# Side-chain choices in a minibinder against a pectinesterase inhibitor domain protein

The target was a pectinesterase inhibitor domain-containing protein from the plant order Fagales. Its binding site was a mostly helical surface that mixed aromatic and aliphatic side chains with polar and charged ones.

Target sequence: MAFKHYNFFSLVFLATTTILLAGHSHGRAIVMDPNDLCKNADNKQFCQAIVSNLTDPHDAMVSAIHKLVYASKNAKKLALKEGNSEEIDVCIENFEESIDNLKSGLDGLEGHDLPTLNINLSAALTNYVTCDDAFSESGKTNPLAETDAFLEEMASNCLYLSTIIH

Starting binder, 68 residues: MRELDSFEKFVLNIILSMLKVSGVSDEEVKKVRDYFVNKSSQKVIKIYFKGDFDEEVIKKILELVDKA

This is the structural model for those sequences.
């Protein structure tokens, strides 16, 4: 049961990363339909939940970043409750870094600096993976596994949305 | 009524974890779980993303479950 759930998120993560690299320079100039925002997303249901009823790619990206900052703050709250361990300390540090990275990415977006947006979104994704890896490398069950999977999926959708900004 | 999909189940589990760390009793957490599982409510996504997950959101969740 759990390993099938884990495999699903792993597949979505890899596919989303590939689409970002392939589609970055394609030049999709106008997205006028809310359904078109998620047309090429690997997980359309997740993407649609993130973009809600927004129709503008820039607005959808801003909203998605704010949601991910919110989710990262909640993840830090959960990590603080899990007690003291080296692995939890890694997670807390990385959730804090992800929030800073996301804010820098938002500044990049507002300044029309898409490379800065993309670098900081990728850094946030790496932050969540680093928390998960700390437990995996120690051979311990990650008590934040579902939280990390959710954050990774959200970050992957942010990276997808960044590919459709013009 | 359809069952919760995998995304909705993830969001529900995160909400339940957030309730626990906010001091909600295990009994009430179980009632929240049962409500969403049995009702197959897509509201779980809306609730999580409505805004800051603070005391007001927690109170609204518990009131919603109590009315059911």
């Amino acid at each position: 049961m759990a390993f099938k759930h884990y495999n699903f998120f792993s597949l979505v993560f890899l596919a989303t990363t590939t689409i970002l690299l392939a589609g970055h320079s394609h030049g999709r100039a106008i997205v006028m339909d809310p359904n078109d925002l998620c047309k090429n997303a690997d997980n359309k249901q997740f993407c649609q939940a993130i973009v809600s009823n927004l129709t503008d790619p820039h607005d959808a990206m801003v909203s998605a970043i704010h949601k991910l900052v919110y989710a990262s703050k909640n993840a830090k709250k959960l990590a603080l409750k899990e007690g003291n361990s080296e692995e939890i300390d890694v997670c807390i540090e990385n959730f804090e870094e992800s929030i800073d990275n996301l804010k820098s990415g938002l500044d990049g977006l507002e300044g029309h600096d898409l490379p800065t947006l993309n670098i900081n979104l990728s850094a946030a994704l790496t932050n969540y993976v680093t928390c998960d890896d700390a437990f995996s490398e120690s051979g311990k069950t990650n008590p934040l596994a579902e939280t990390d999977a959710f954050l990774e999926e959200m970050a992957s959708n942010c990276l997808y949305l960044s590919t459709i900004i013009h | 009524m359809r069952e919760l999909d995998s995304f909705e189940k993830f969001v529900l589990n995160i909400i339940l974890s957030m309730l626990k760390v906010s001091g909600v009793s295990d009994e009430e957490v179980k009632k929240v779980r049962d409500y969403f599982v049995n009702k197959s409510s897509q509201k779980v996504i809306k609730i999580y993303f409505k805004g800051d997950f603070d005391e007001e959101v927690i109170k609204k969740i518990l009131e919603l479950v109590d009315k059911a």

At the start, the binder's first helix lay against target residues including Phe46, Leu78, Glu146 and Phe150, while its third helix met the target's Lys67, Tyr70, Phe150 and Met154. Every structure and outcome here was computed, and none was measured in a laboratory. Each design was made from the best one so far, the incumbent, and compared with it. Mutations always refer to the binder.

1. Introducing Asn13→Tyr gave a decline in predicted binding. In the first helix, Asn13 had rested against the target's Glu146. The variant could not be placed reliably, so a poor fit of the larger ring beside that glutamate was only an inference.

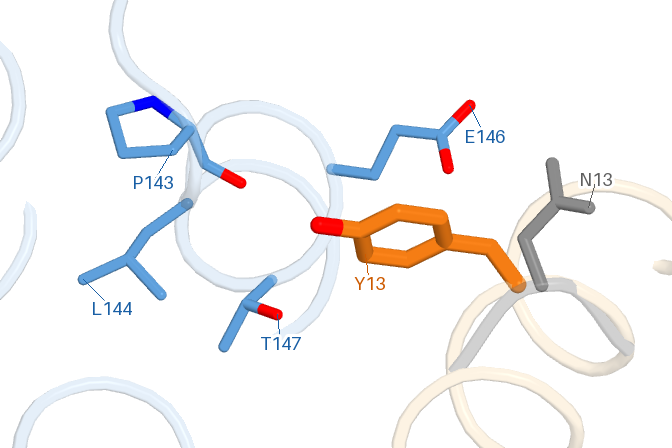
Asn13→Tyr near target Glu146 and Thr147, with the old side chain gray, the new one orange and target residues blue. In every panel, a dashed line is a polar contact in that particular model; the discussion ignores those that don't recur across predictions.

2. With Phe10→Leu included, the binder was predicted to outbind the incumbent by a wide margin. Phe10, in the first helix, had touched target Phe9 and Ala149, whereas leucine lay against Glu146. Binder Ile14 and Met18 gained target Thr147 and Leu78 respectively, and binder Phe7 traded target Ala49 for Glu153. A smaller hydrophobic side chain may have let the helix settle better. Leu10 was carried forward.

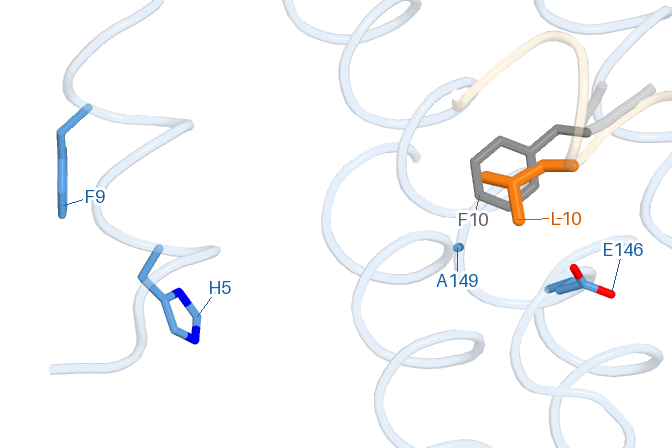
Phe10→Leu with target Phe9, Glu146 and Ala149.

3. In the Glu8→Asp/Val21→Leu design, the modelled hold on the target was weaker. Shortening Glu8 removed its hydrogen bond to target Gln45. Farther along the first helix, Leu21 kept valine's contact with target Leu78 but lost Lys81, and the binder shifted. Either mutation could have been responsible.

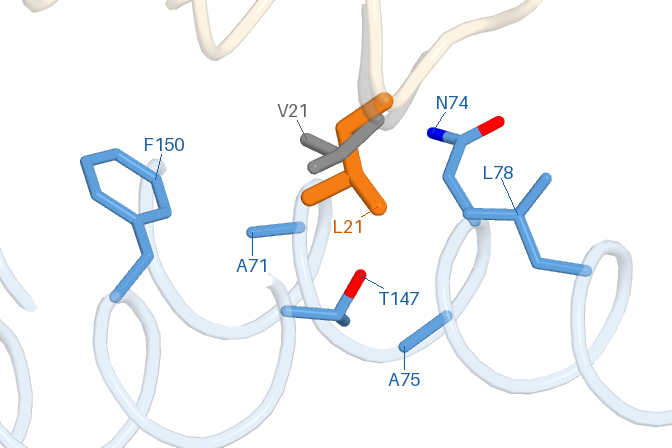
Val21→Leu with target Asn74, Ala75 and Leu78.

4. Asp5→Gln/Met18→Gln came out far behind the incumbent in the prediction. Loop residue Asp5 had only grazed target Gln45, while Met18 in the first helix had leaned on target Asn74 and Leu78. No dependable arrangement emerged for the variant. Losing methionine's hydrophobic packing was a plausible cause, but the mutations were not separated.

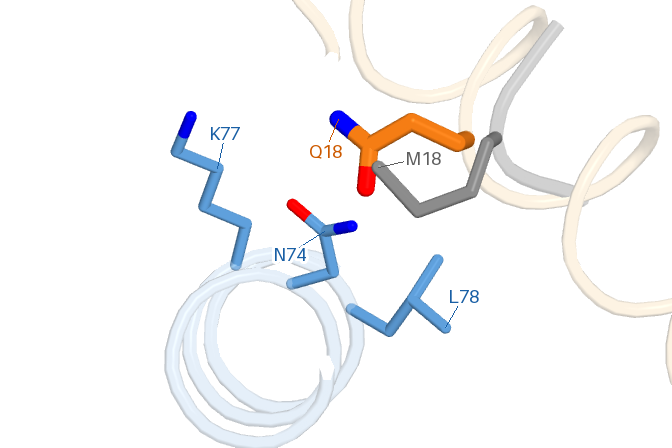
Met18→Gln with target Asn74, Lys77 and Leu78.

5. Against the target, the Asp52→Ala form was predicted to perform far worse than the incumbent. Asp52 sat in a loop and merely brushed target Tyr70, and the variant's placement was uncertain. So slight a contact did not explain the loss, though the aspartate may have helped shape the loop.

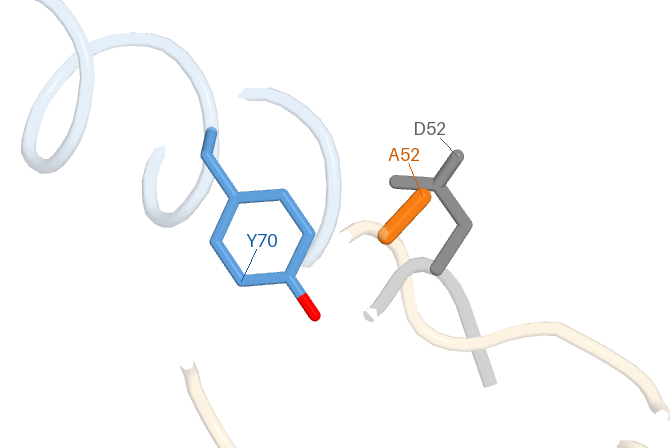
Asp52→Ala with target Tyr70.

6. Introducing Phe7→Tyr/Leu10→His brought a steep decline in computed binding. Tyr7 kept the contact with target Glu153, added a hydrogen bond to it, and reached target Asn43 and Phe46. His10 hydrogen-bonded to target Glu146, where leucine had packed. Polar groups must shed water to enter an interface, and these new bonds may not have repaid that cost.

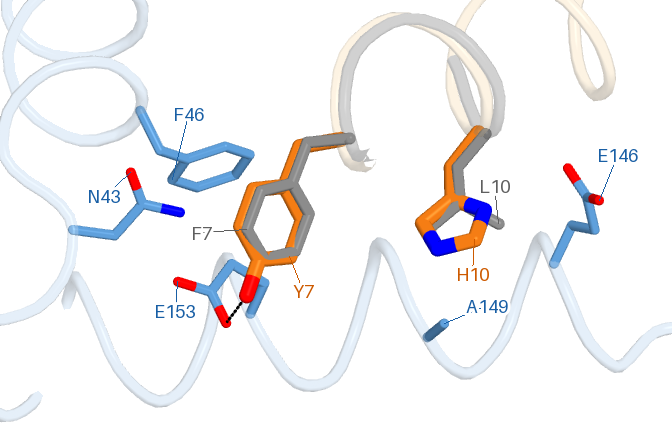
Phe7→Tyr/Leu10→His with target Asn43, Phe46, Glu146 and Glu153.

7. With Val21→Tyr in place, the binder was expected to underperform the incumbent badly. Valine had fitted against target Leu78 and Lys81, but the tyrosine variant had no well-defined position on the target. Together with the leucine design, this suggested limited room at position 21.

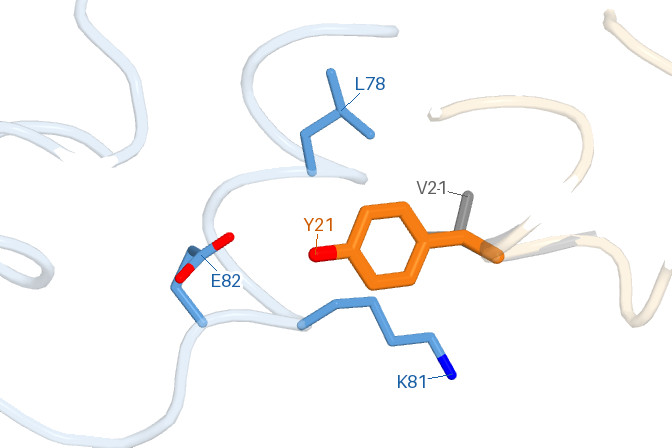
Val21→Tyr with target Leu78, Lys81 and Glu82.

8. In the Asp66→Glu design, the predicted hold was essentially unchanged. Neither side chain made lasting contact with the target from this position in the fourth helix, and the charge was preserved. The incumbent stayed.

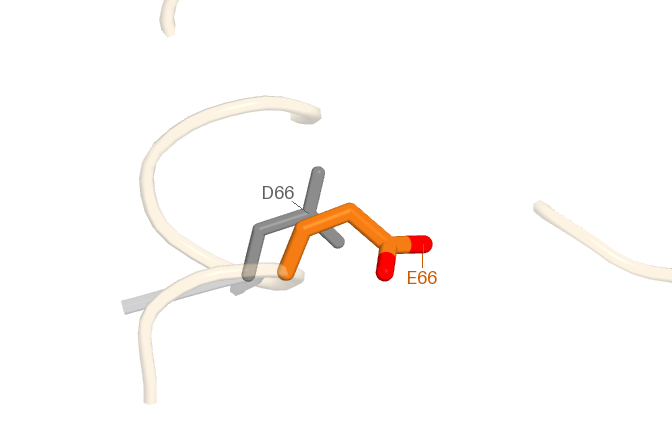
Asp66→Glu, with no target residue near enough to draw.

9. Ile14→Phe came out far ahead of the incumbent in the prediction. From the first helix, isoleucine had touched target Thr147 and Phe150; phenylalanine kept these and extended to Ala71 and Asn74. The binder shifted, its Phe7 moving from target Glu153 to Gln45 and Ala49, and its Leu10 from target Glu146 to Ala149. The ring probably filled space between target helices that isoleucine had left open. Phe14 joined Leu10 in the incumbent.

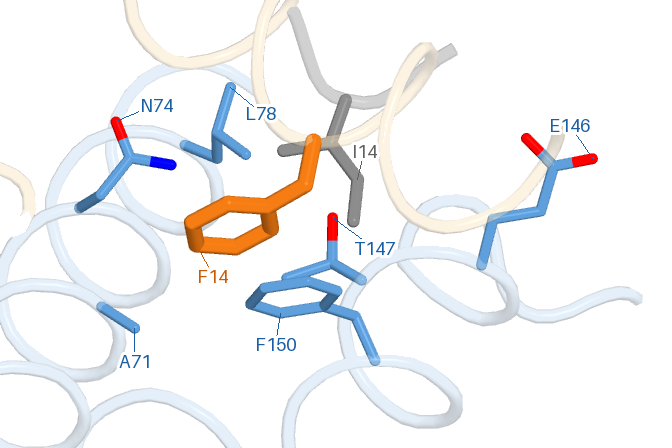
Ile14→Phe with target Ala71, Asn74, Thr147 and Phe150.

10. The Ser17→Asn form was predicted to perform on a par with the incumbent. This first-helix position exchanged a hydrogen bond to target Asn74 for packing against target Leu78, and binder Asp54 lost touch with target Tyr70. The changes apparently balanced, and the mutation was not adopted in this round.

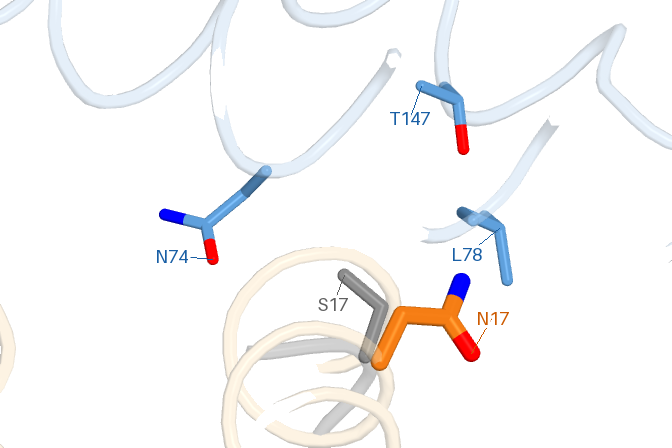
Ser17→Asn with target Asn74, Leu78 and Thr147.

11. Introducing Phe7→Leu/Asn13→Val produced a large drop in predicted binding. Leu7 still met target Gln45 and Phe46 but no longer Ala49. Val13 lay against target Glu146 without asparagine's hydrogen bond, and binder Phe14 lost target Thr147. Both reduced packing and the missing bond may have contributed.

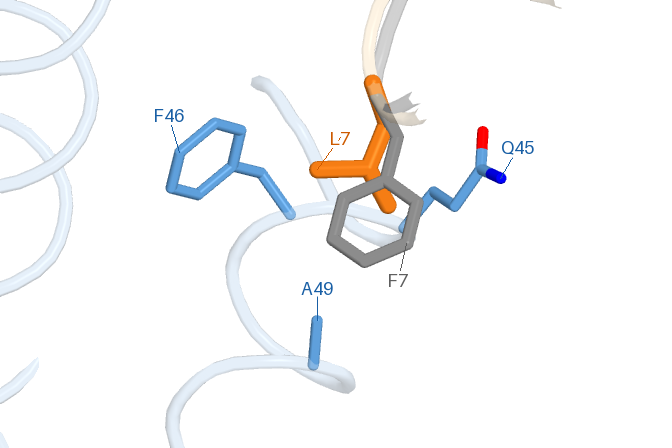
Phe7→Leu with target Gln45, Phe46 and Ala49.

12. With Asp54→Glu included, the binder was expected to track the incumbent closely. In the fourth helix, Asp54 had rested on target Tyr70, and the longer glutamate hydrogen-bonded to target Asn74 instead. This looked like an even trade, and Asp54 was retained.

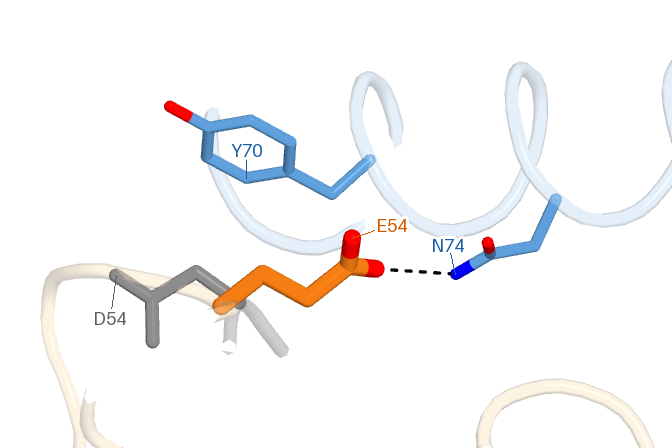
Asp54→Glu with target Tyr70 and Asn74.

13. In the Phe49→His design, the modelled hold was much weaker. Phe49, in the third helix, had nestled among target Phe46, Ala49, Ile50 and Phe150, with its backbone hydrogen-bonded to target Lys67. Histidine kept no persistent contact, and the binder moved. A smaller, polar ring seemed a poor match for this hydrophobic patch.

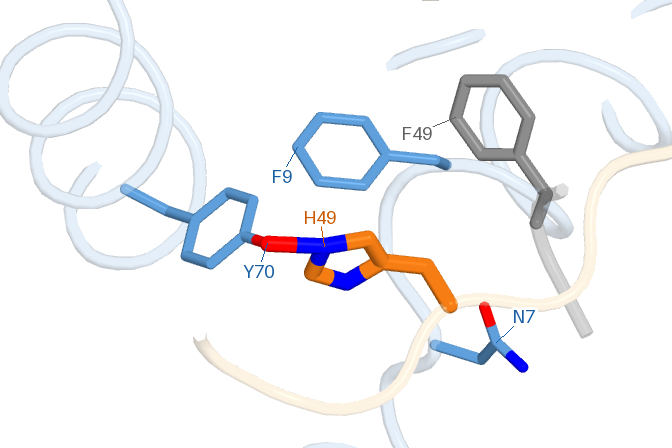
Phe49→His with target Asn7, Phe9 and Tyr70.

14. Val21→Trp/Phe49→Trp came out far behind the incumbent in the prediction. Val21 had been touching target Lys77 and Leu78, and Phe49 had occupied the hydrophobic patch. The variant yielded no trustworthy complex. Tryptophan may have been too bulky at either position, but the pair could not show which.

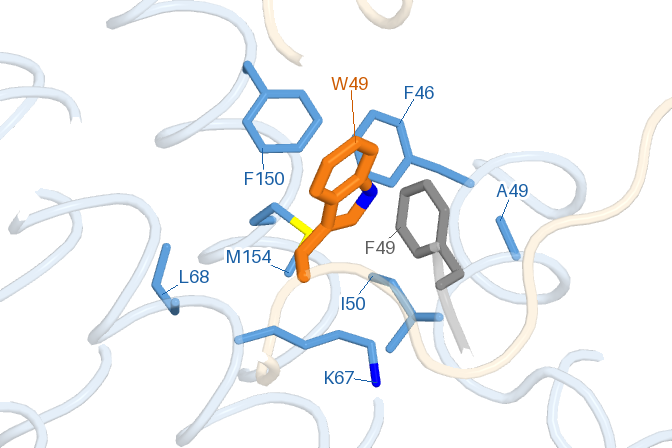
Phe49→Trp with target Phe46, Ile50, Lys67 and Phe150.

15. The Phe49→Met form was predicted to perform far worse than the incumbent. Methionine retained target Ala49 and Phe150 and the backbone bond to Lys67, but lost target Phe46 and Ile50. Hydrophobicity alone appeared insufficient, perhaps because a flexible chain could not cover the patch as a flat ring had.

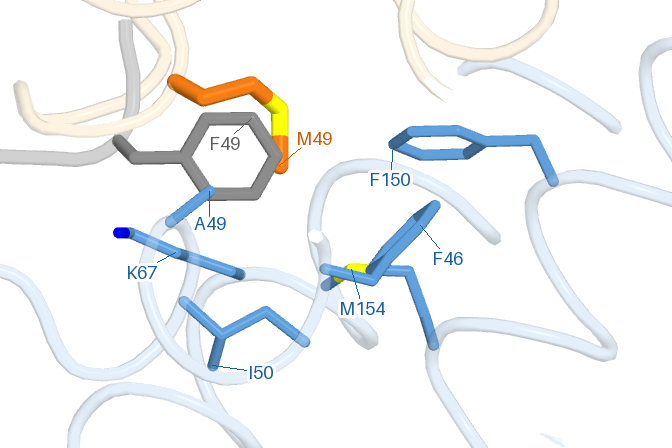
Phe49→Met with target Phe46, Ala49, Ile50 and Phe150.

16. Introducing Ser17→Asn/Phe53→Asp gave an improvement in predicted binding. Asn17 again swapped the bond to target Asn74 for contact with Leu78. Loop residue Phe53 had lain against target Lys67, Tyr70, Phe150 and Met154, whereas aspartate only skimmed Tyr70. Meanwhile, binder Leu10, Val11 and Tyr48 gained target Glu146, Phe150 and Tyr70 respectively. Because Ser17→Asn alone had been neutral, the gain probably required Asp53, alone or with Asn17. Removing the ring may have let other side chains seat better. Both mutations were carried forward.

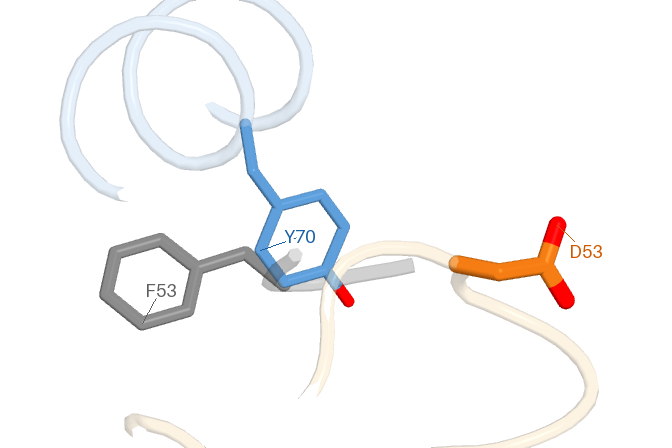
Phe53→Asp with target Tyr70.

17. With Glu3→Asp in place, the binder was expected to stay about level with the incumbent. This loop position near the amino terminus had no lasting target contact with either acidic side chain. Glu3 was kept.

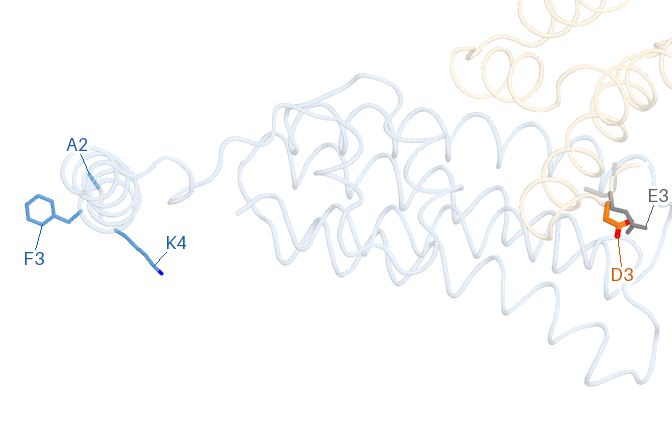
Glu3→Asp with target Ala2, Phe3 and Lys4.

18. In the Phe49→Lys design, the computed hold was far weaker. In the incumbent, Phe49 touched target Ala49, Ile50, Lys67, Phe150 and Met154, while the lysine variant could not be positioned with any certainty. A positive charge was presumably costly among hydrophobic residues and beside a target lysine.

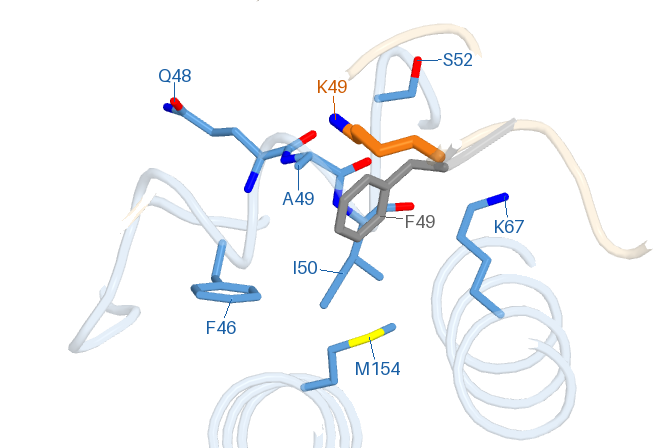
Phe49→Lys with target Ala49, Ile50, Lys67 and Met154.

19. Phe49→Gln came out far behind the incumbent in the prediction. Glutamine hydrogen-bonded to the backbone of target Ala49 and touched target Lys67, but gave up Ile50, Phe150 and Met154. The new bond apparently could not replace the ring's broad nonpolar packing.

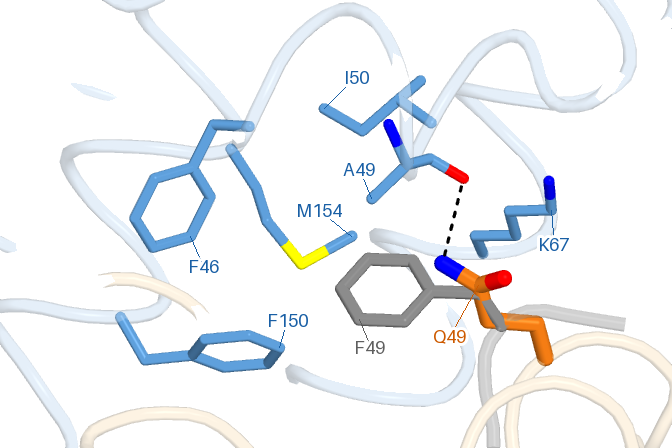
Phe49→Gln with target Ala49, Ile50, Lys67 and Phe150.

The best overall was design 16, which carried Phe10→Leu/Ile14→Phe/Ser17→Asn/Phe53→Asp. It was predicted to bind far better than the start, and its interface was modelled with confidence.

Final binder: MRELDSFEKLVLNFILNMLKVSGVSDEEVKKVRDYFVNKSSQKVIKIYFKGDDDEEVIKKILELVDKA

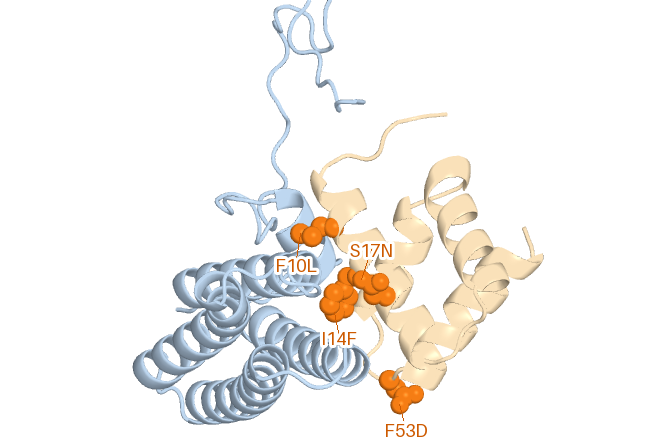
The final complex, with the target pale blue, the binder pale orange and side chains that differ from the start as orange spheres.

The predictions favored hydrophobic side chains sized to their places. The largest gains came from leucine at binder position 10, beside target Glu146 and Ala149, and phenylalanine at 14, spanning target Ala71, Asn74, Thr147 and Phe150. Position 49 called for phenylalanine against target Ala49, Ile50, Phe150 and Met154, and position 21 for a compact valine beside target Leu78. Binder Phe7 and Met18 also seemed worth keeping, although they were changed only alongside other residues.

Around this core, the predictions favored polar residues: Asn13 bonded to target Glu146, aspartates at loop positions 52 and 53, and either acidic residue at 54. Serine and asparagine did equally well at 17 when compared directly. The changes to avoid were replacing Phe49, adding bulk at 21, putting tyrosine at 13 or alanine at 52, and exchanging nonpolar packing in the core for hydrogen bonds.